# A helical minibinder against a YhcG N-terminal domain-containing protein

The target was a YhcG N-terminal domain-containing protein from Bacillota.

Target sequence: MTNKLSKYVKTDSVFEDACNIIETAQKVAYSVVDLTLVHRNWHLGKRITDEELKGESRAEYGAEVIKKLSKDLNAQYGRVYTKTNLYNFYSFYKMYPEIFHLKSGKFKIC

Starting binder: GNEEKEEDVRMKKVMYLIFDQHAEKLRQKIEAGEDTPEVRKKYAKARRMAAKAYKDYKEAENQ

Predicted complex (target, then binder):
């Protein structure tokens, strides 16, 4: 997305220059994937929190939301959405509920 | 297969980094003078979550 990583220094080695180009491009691509995962995990945490707030019972309700969601997501998308992972997404949202409203001027995580 | 493993490992690393950065932020607050029972409690929790996330990340990496 940014061109800050477009500085490629030419050396006497075609092979080493090509390796650097490939590795730099891979690092940029991994950074984009990581940001997408952060956004996804945060939004999943928010949705779990929103559902928890609709509950009639305060005991175990958030845990039941996570348990049921994990079962359904595992069936649909695979084992990445374990109860442990969903709890971590929930906790992430709780720590940073306004991460996209950077009023404090702090940098983003990652 | 291997694509699901790689995605899982990458996701777990991201969660570890998030919790670790949060713990470091709280540690810096304590050193800067915001040394209250509330901040220390949040710090201890962030440390535990980071430690668990790190363990999960390394276990997934070694699978």
């Amino acid at each position: 997305m940014t061109n800050k990583l477009s500085k490629y220094v030419k050396t006497d080695s075609v092979f080493e220059d090509a390796c650097n180009i490939i590795e730099t491009a891979q690092k940029v691509a991994y950074s984009v994937v990581d940001l997408t995962l952060v956004h996804r995990n945060w939004h999943l945490g928010k949705r779990i929190t929103d559902e928890e707030l609709k509950g009639e019972s305060r005991a175990e309700y958030g845990a039941e939301v996570i348990k049921k969601l994990s079962k359904d997501l595992n069936a649909q998308y695979g084992r990445v959405y374990t109860k442990t992972n969903l709890y971590n997404f929930y906790s992430f949202y709780k720590m940073y509920p306004e991460i996209f409203h950077l009023k404090s001027g702090k940098f983003k995580i990652c | 297969g291997n694509e699901e493993k790689e995605e899982d490992v990458r996701m777990k690393k991201v969660m570890y980094l998030i919790f670790d950065q949060h713990a470091e932020k709280l540690r810096q607050k304590i050193e800067a003078g915001e040394d209250t029972p509330e901040v220390r409690k949040k710090y201890a929790k962030a440390r535990r979550m980071a430690a668990k996330a790190y363990k999960d990340y390394k276990e997934a990496e070694n699978q």

All structures and binding effects described here were computed, and only experiments could confirm them.

## The middle and near end of the first helix

The first variant, I18R, replaced binder Ile18, which lay against the target's Phe92. It came out behind the starting design in the prediction. No reliable bound arrangement emerged, possibly because a charged side chain is costly to bury where a hydrocarbon had covered an aromatic ring.

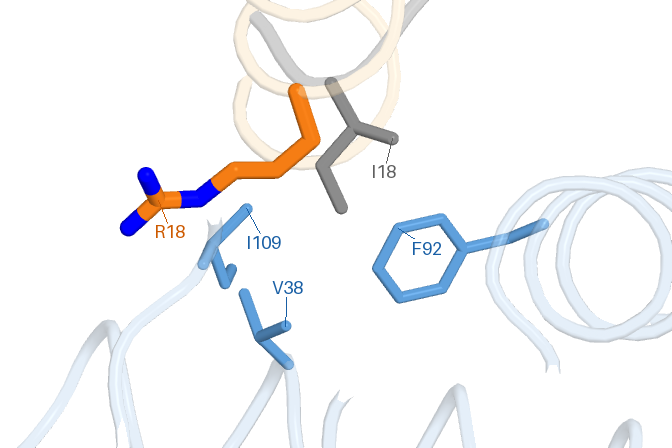
I18R beside target Val38, Phe92 and Ile109, with the old side chain in gray, the new one in orange and target residues in blue. Each close-up shows one of several predicted models, with close polar atoms joined by dashes; a bond that most other predictions lack is treated as absent in the text.

K12L changed binder Lys12, which only grazed the target's Asn85. The prediction put this variant behind and could not place it with confidence. So faint an original contact did not explain the setback.

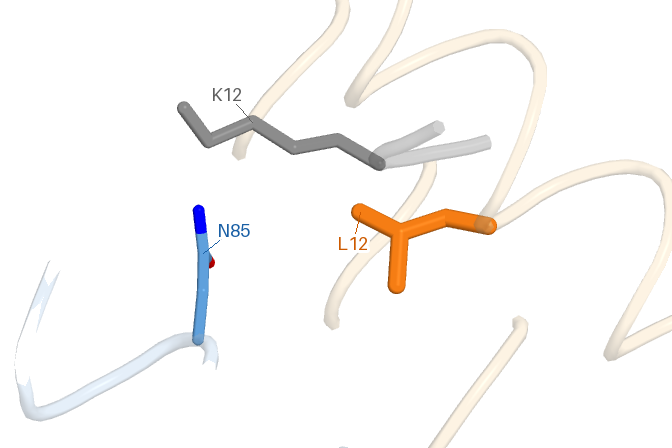
K12L near target Asn85.

E4D shortened binder Glu4, which brushed the target's Tyr77, Gly78 and Val80. The variant came out about level and was not kept. Asp4 made no lasting contact, but there had apparently been little to lose.

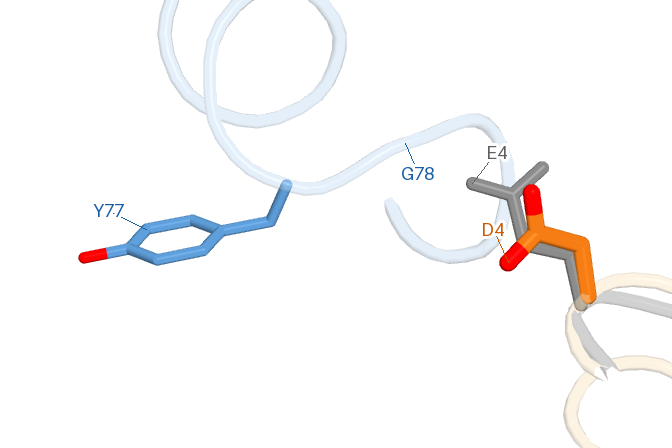
E4D near target Tyr77 and Gly78.

K12H put an imidazole ring in place of binder Lys12, at the fringe of the target's Asn85. This variant fell behind in the prediction, leaving the starting design as the running best. Its placement was uncertain, and the contacts again offered no explanation.

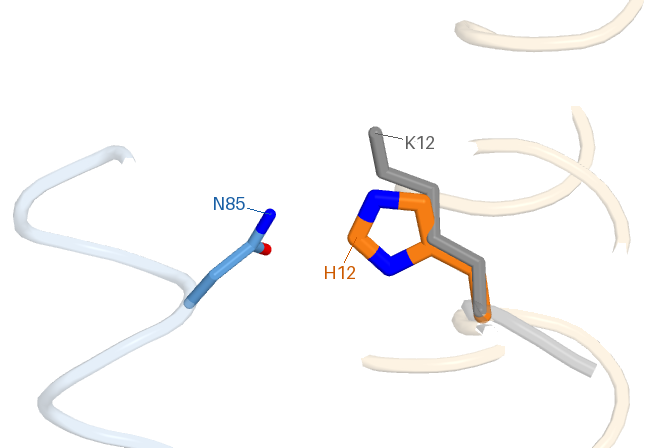
K12H with target Asn85.

## The aromatic patch and its rim

Binder His22 rested on the target's Met95 and Tyr96 and hydrogen-bonded to the latter. Mutating it by H22I gave a variant that came out ahead in the prediction and became the running best. Ile22 gave up the hydrogen bond but kept both neighbors and reached target Phe92, while binder Gln21 settled against target Phe107. The branched hydrocarbon may have suited this nonpolar patch, although binder Arg10 and Met15 lost some packing.

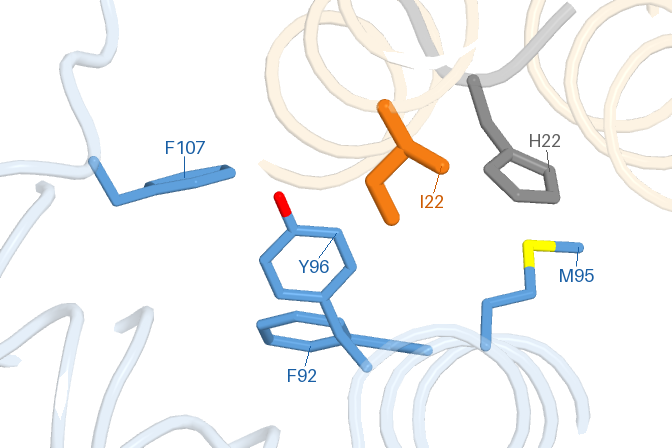
H22I among target Phe92, Met95, Tyr96 and Phe107.

L17H altered binder Leu17, which leaned on the target's Ile109. The prediction scarcely changed, and the mutation was dropped. His17 found no steady partner and binder Ile22 slipped off target Tyr96, suggesting that neither contact was essential.

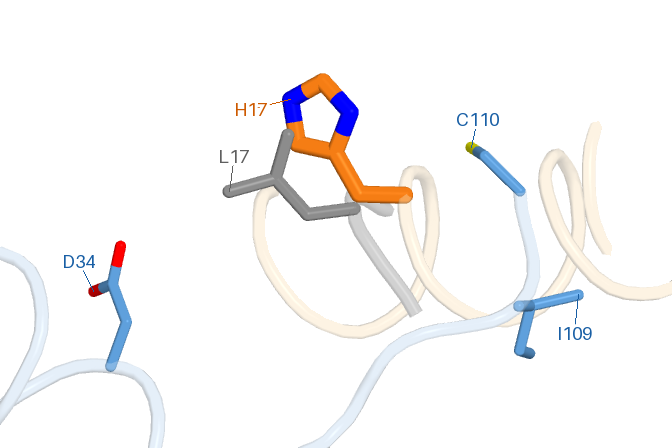
L17H near target Asp34, Ile109 and Cys110.

## The center of the interface

M11N exchanged binder Met11, then nestled against the target's Val80 and Phe89, for a shorter, polar residue. The variant came out far ahead in the prediction and took over as the running best. Asn11 retained that packing and added hydrogen bonds to target Arg40 and Asn41. Nearby, binder Glu7 formed a salt bridge with target Arg40, and binder Arg10 paired with target Asp34 and lay against Tyr30. An amide can both donate and accept hydrogen bonds, so it probably satisfied polar groups that methionine could not.

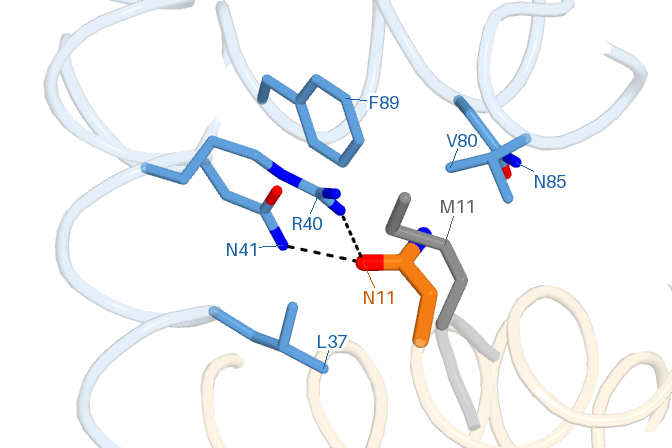
M11N among target Leu37, Arg40, Asn41, Val80, Asn85 and Phe89.

The next variant combined K5W, N11P, M15H and I22L. Binder Lys5 had skimmed the target's Arg79, and Asn11 had bonded to Arg40 and Asn41. Binder Met15 had packed against target Asn41, Asn88 and Phe89, and Ile22 against Phe92 and Met95. Together the mutations landed far behind in the prediction, with no dependable binding mode. Proline lacks asparagine's side-chain amide and tends to break helices, making it a plausible culprit, but its effect was not isolated.

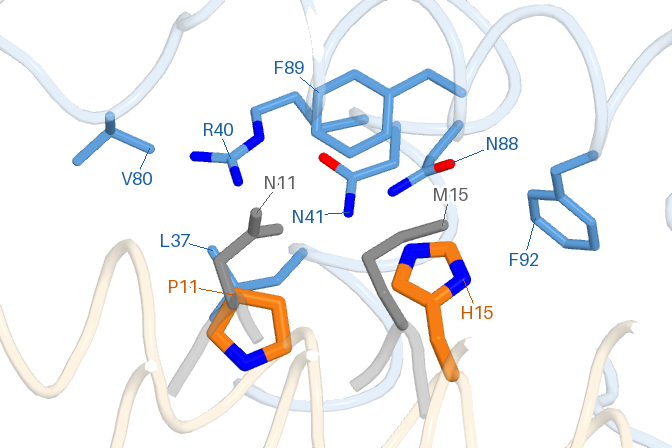
N11P and M15H with target Arg40, Asn41, Asn88, Phe89 and Phe92.

## Across the binding face

R10Y, I18Y, I22R and K52Y were introduced together. Binder Arg10 had engaged the target's Tyr30 and Asp34, Ile18 its Val38, Phe92 and Phe107, and Ile22 its Phe92 and Met95. Lys52, on the binder's second helix, had just reached target Thr84.

The prediction placed this variant far behind, and the binder sat differently on the target. Tyr10 bonded to the backbone of target Ile99, Tyr18 stayed on Val38 and Phe92 while bonding to Asn41, and Arg22 merely grazed Asn88. Binder Tyr52 bonded to target Gln26 and the Glu23 backbone and lay along Gln26, Lys27 and Tyr30. These new contacts apparently did not make up for the original fit.

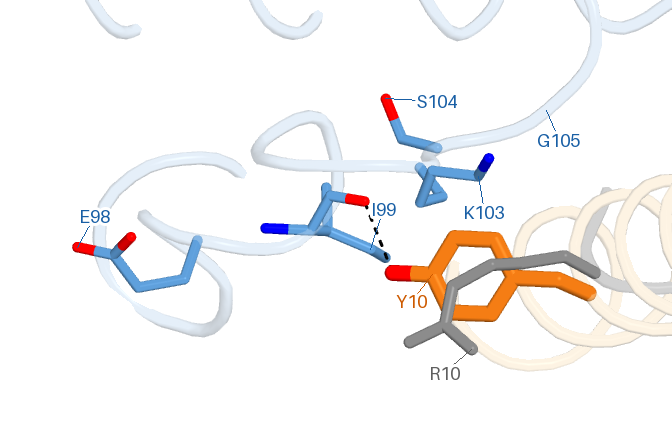
R10Y near target Glu98, Ile99 and Lys103, with the old binder laid onto the new pose.

Another variant brought together K5H, I22H, K25E and R47K. Binder Lys5 had brushed the target's Arg79, Ile22 had covered Phe92 and Met95, and Lys25 had packed against and hydrogen-bonded to Tyr96. Arg47, on the binder's second helix, had no regular partner. This combination came out ahead in the prediction, and all its mutations entered the running best.

The restored His22 regained its hydrogen bond to target Tyr96. Binder Glu25 kept hold of Tyr96 and added a salt bridge to target Lys106, whose backbone now bonded to binder Gln21. His5 and Lys47 remained peripheral, and binder Asn11, Val14 and Ile18 shed some packing. Replacing a positive charge with a negative one beside Lys106 may have helped, though no mutation could be credited alone. Since isoleucine had earlier beaten histidine, the preference at position 22 may have depended on its surroundings.

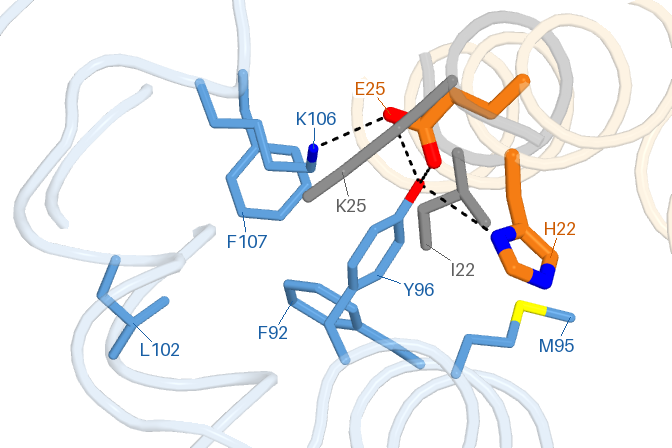
I22H and K25E with target Phe92, Met95, Tyr96, Lys106 and Phe107.

## Charged and polar contacts along the first helix

E7D, R10L, E25Q and K52F came as a set. Binder Glu7, Arg10 and Glu25 had formed salt bridges with the target's Arg40, Asp34 and Lys106, respectively, while Lys52 had lightly touched Thr84. The variant finished far behind in the prediction and could not be positioned reliably. Shortening one charged side chain and neutralizing the others may have removed too much electrostatic pairing at once.

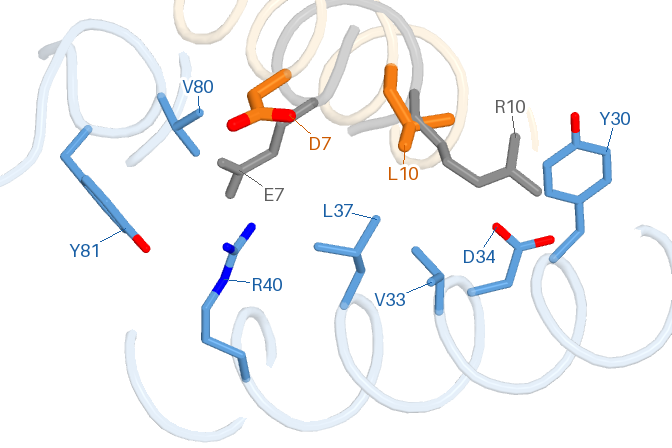
R10L and E7D near target Tyr30, Asp34, Arg40 and Val80.

E4D was then joined by N11G, V14I and E25S. Binder Glu4 had bonded to the backbone of the target's Arg79, Asn11 to Arg40 and Asn41, and Glu25 to Tyr96 and Lys106, while Val14 had touched Ile109. In the prediction this set trailed far behind, without a convincing bound structure. Glycine cannot make asparagine's side-chain bonds and destabilizes helices, and serine cannot form a salt bridge, so several losses may have added up.

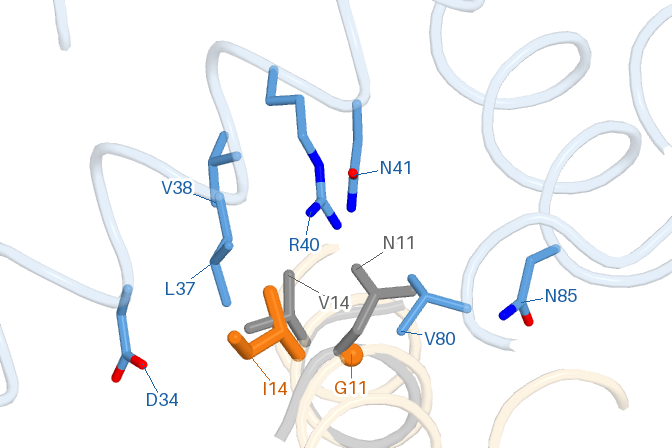
V14I and N11G near target Leu37, Val38, Arg40 and Asn41.

## The edge beside Arg79 and Asn85

K12V returned to binder Lys12 and its glancing contact with the target's Asn85. The variant drew level in the prediction and was not adopted. Val12 grazed Asn85 in the same way, binder Asp8 gained a hydrogen bond to it, and binder Glu4 lost its bond to the target's Arg79 backbone. Leucine and histidine had been tried in an earlier design, so either the side chain or the background could account for the difference.

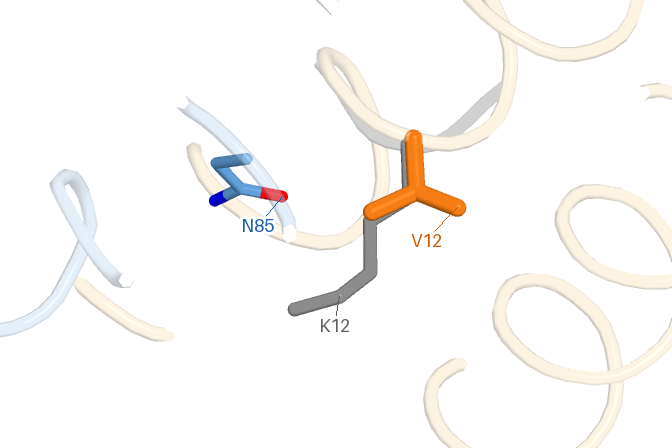
K12V beside target Asn85.

E7V removed the charge of binder Glu7, which paired with the target's Arg40 and lay against Val80. The prediction showed no clear change, so Glu7 stayed. Val7 packed against target Leu37, and binder Val14 and Ile18 picked up target Val38 and Tyr96, respectively. This packing may have offset the loss of the salt bridge and of contacts made by binder Glu4, Phe19 and Gln21.

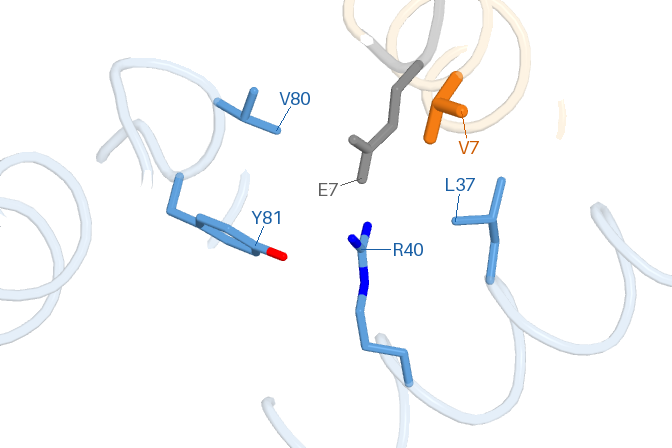
E7V with target Leu37, Arg40, Val80 and Tyr81.

D8E lengthened binder Asp8, the salt-bridge partner of the target's Arg79. It came out roughly even and was set aside. Glu8 held no steady contact and binder Glu4 lost its bond to the Arg79 backbone, while binder Ile18 gained target Tyr96 and Phe107. The salt bridge appeared dispensable, as exposed ion pairs often are.

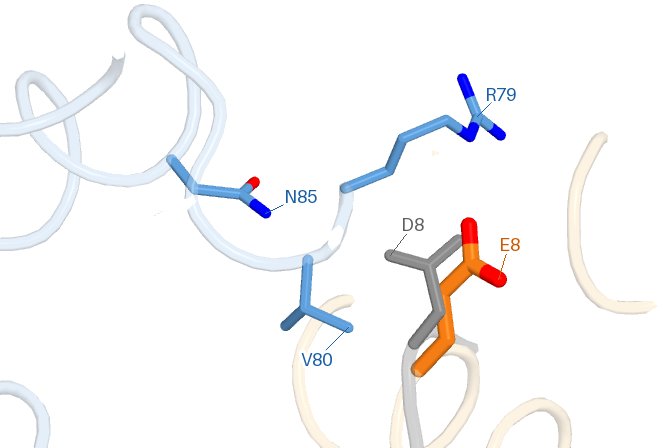
D8E near target Arg79, Val80 and Asn85.

## The nonpolar core and its flanks

M15F, I18A, K45E and Q63H were made in one variant. Binder Met15 had fitted among the target's Asn41, Asn88, Phe89 and Phe92, and Ile18 had also covered Phe92. Binder Lys45 and the terminal Gln63 had only skimmed target Tyr87 and Arg79, respectively. The combination fell far behind in the prediction, and no trustworthy complex emerged. A rigid ring at position 15 may have crowded the core while alanine left a gap, but these effects could not be separated.

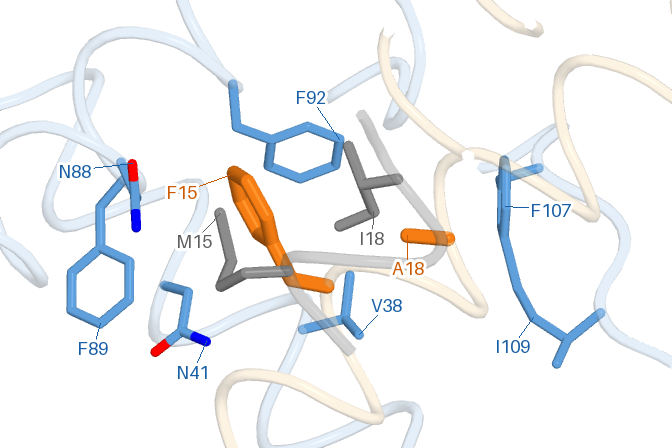
M15F and I18A among target Asn41, Asn88, Phe89, Phe92 and Phe107.

R10H replaced binder Arg10, which lay on the target's Tyr30 and formed a salt bridge with Asp34. This variant came out behind in the prediction. His10 managed a hydrogen bond to Asp34 but left Tyr30, and binder Gln21 lost its bond to the target's Lys106 backbone. Shorter and mostly uncharged, histidine probably could not match arginine's reach and electrostatic attraction.

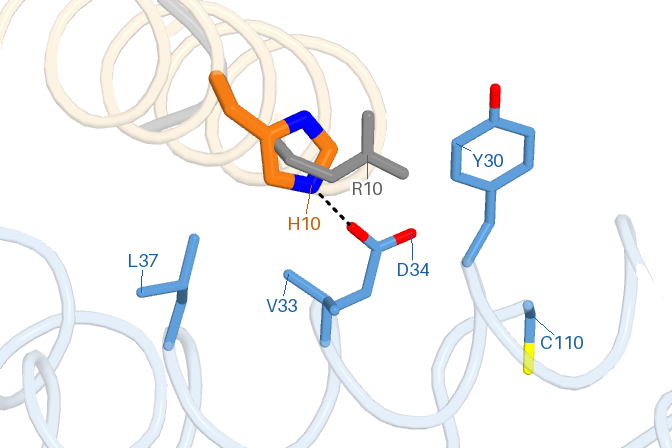
R10H near target Tyr30, Val33, Asp34 and Leu37.

D8Y put an aromatic ring where binder Asp8 had paired with the target's Arg79. The prediction had it on a par with the running best, which stayed unchanged. Tyr8 packed against target Arg79 and Val80, and binder Lys12 gained a hydrogen bond to target Asn85. As with glutamate, losing this salt bridge seemed to cost little.

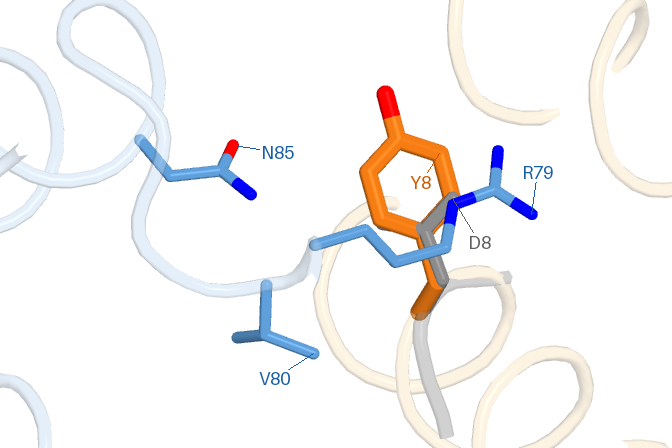
D8Y with target Arg79, Val80 and Asn85.

D8A, R10A, K12V and K45Q were applied together. Binder Asp8 and Arg10 had paired with the target's Arg79 and Asp34, while Lys12 and Lys45 had brushed Asn85 and Tyr87. The variant ended far behind in the prediction, with its placement unresolved. K12V alone had been neutral and position 8 had tolerated other changes, so the loss of Arg10 was the leading suspect, though an unproven one.

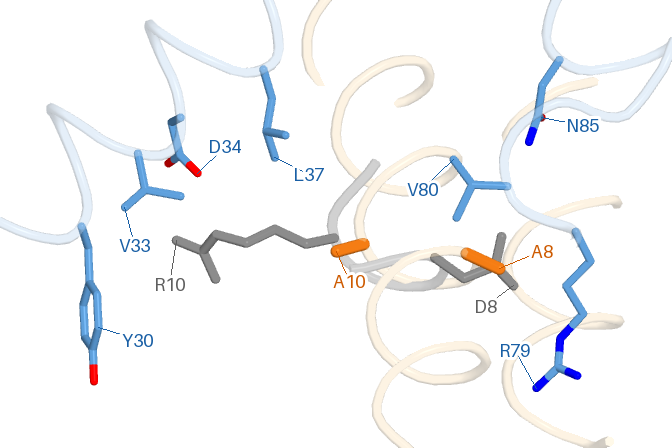
R10A and D8A near target Tyr30, Asp34, Arg79 and Asn85.

## What the target wants from a binder

The best design overall differed from the start by K5H, M11N, K25E and R47K, with position 22 back at histidine. It came out far ahead of the starting binder in the prediction, and its interface was modelled with confidence.

Final binder: GNEEHEEDVRNKKVMYLIFDQHAEELRQKIEAGEDTPEVRKKYAKAKRMAAKAYKDYKEAENQ

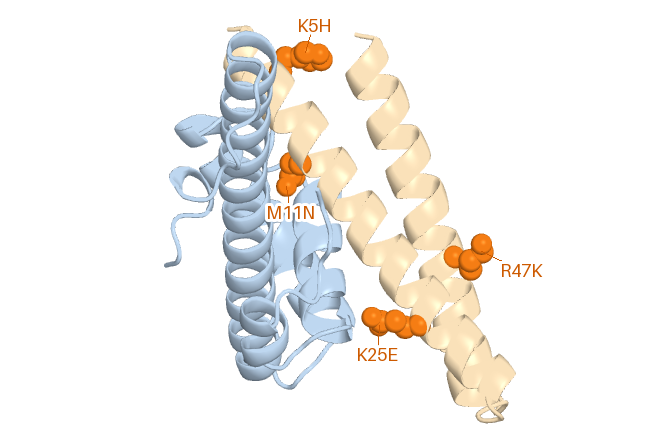
The whole final complex, with the target in pale blue, the binder in pale orange and side chains that differ from the start as orange spheres.

The predictions favored an interface carried by the binder's first helix, with polar anchors beside a nonpolar core. The clearest preferences were a small amide at position 11, bonding to target Arg40 and Asn41, and a long, positive side chain at position 10, spanning Tyr30 and Asp34. Binder Met15, Ile18 and Phe19 supplied hydrophobic packing around target Phe92, supported by Met49 on the second helix against target Tyr87 and Ser91. Binder His22 and an acidic residue at position 25 complemented target Tyr96 and Lys106, although their contributions were seen only in combination and isoleucine also served at position 22.

Binder positions 4, 7, 8 and 17 tolerated the single substitutions tried, without predicted gain. The predictions argued against arginine at position 18, histidine at position 10 and, at least in the starting design, leucine or histidine at position 12. They also disfavored every combination that replaced Arg10, Asn11 or Met15.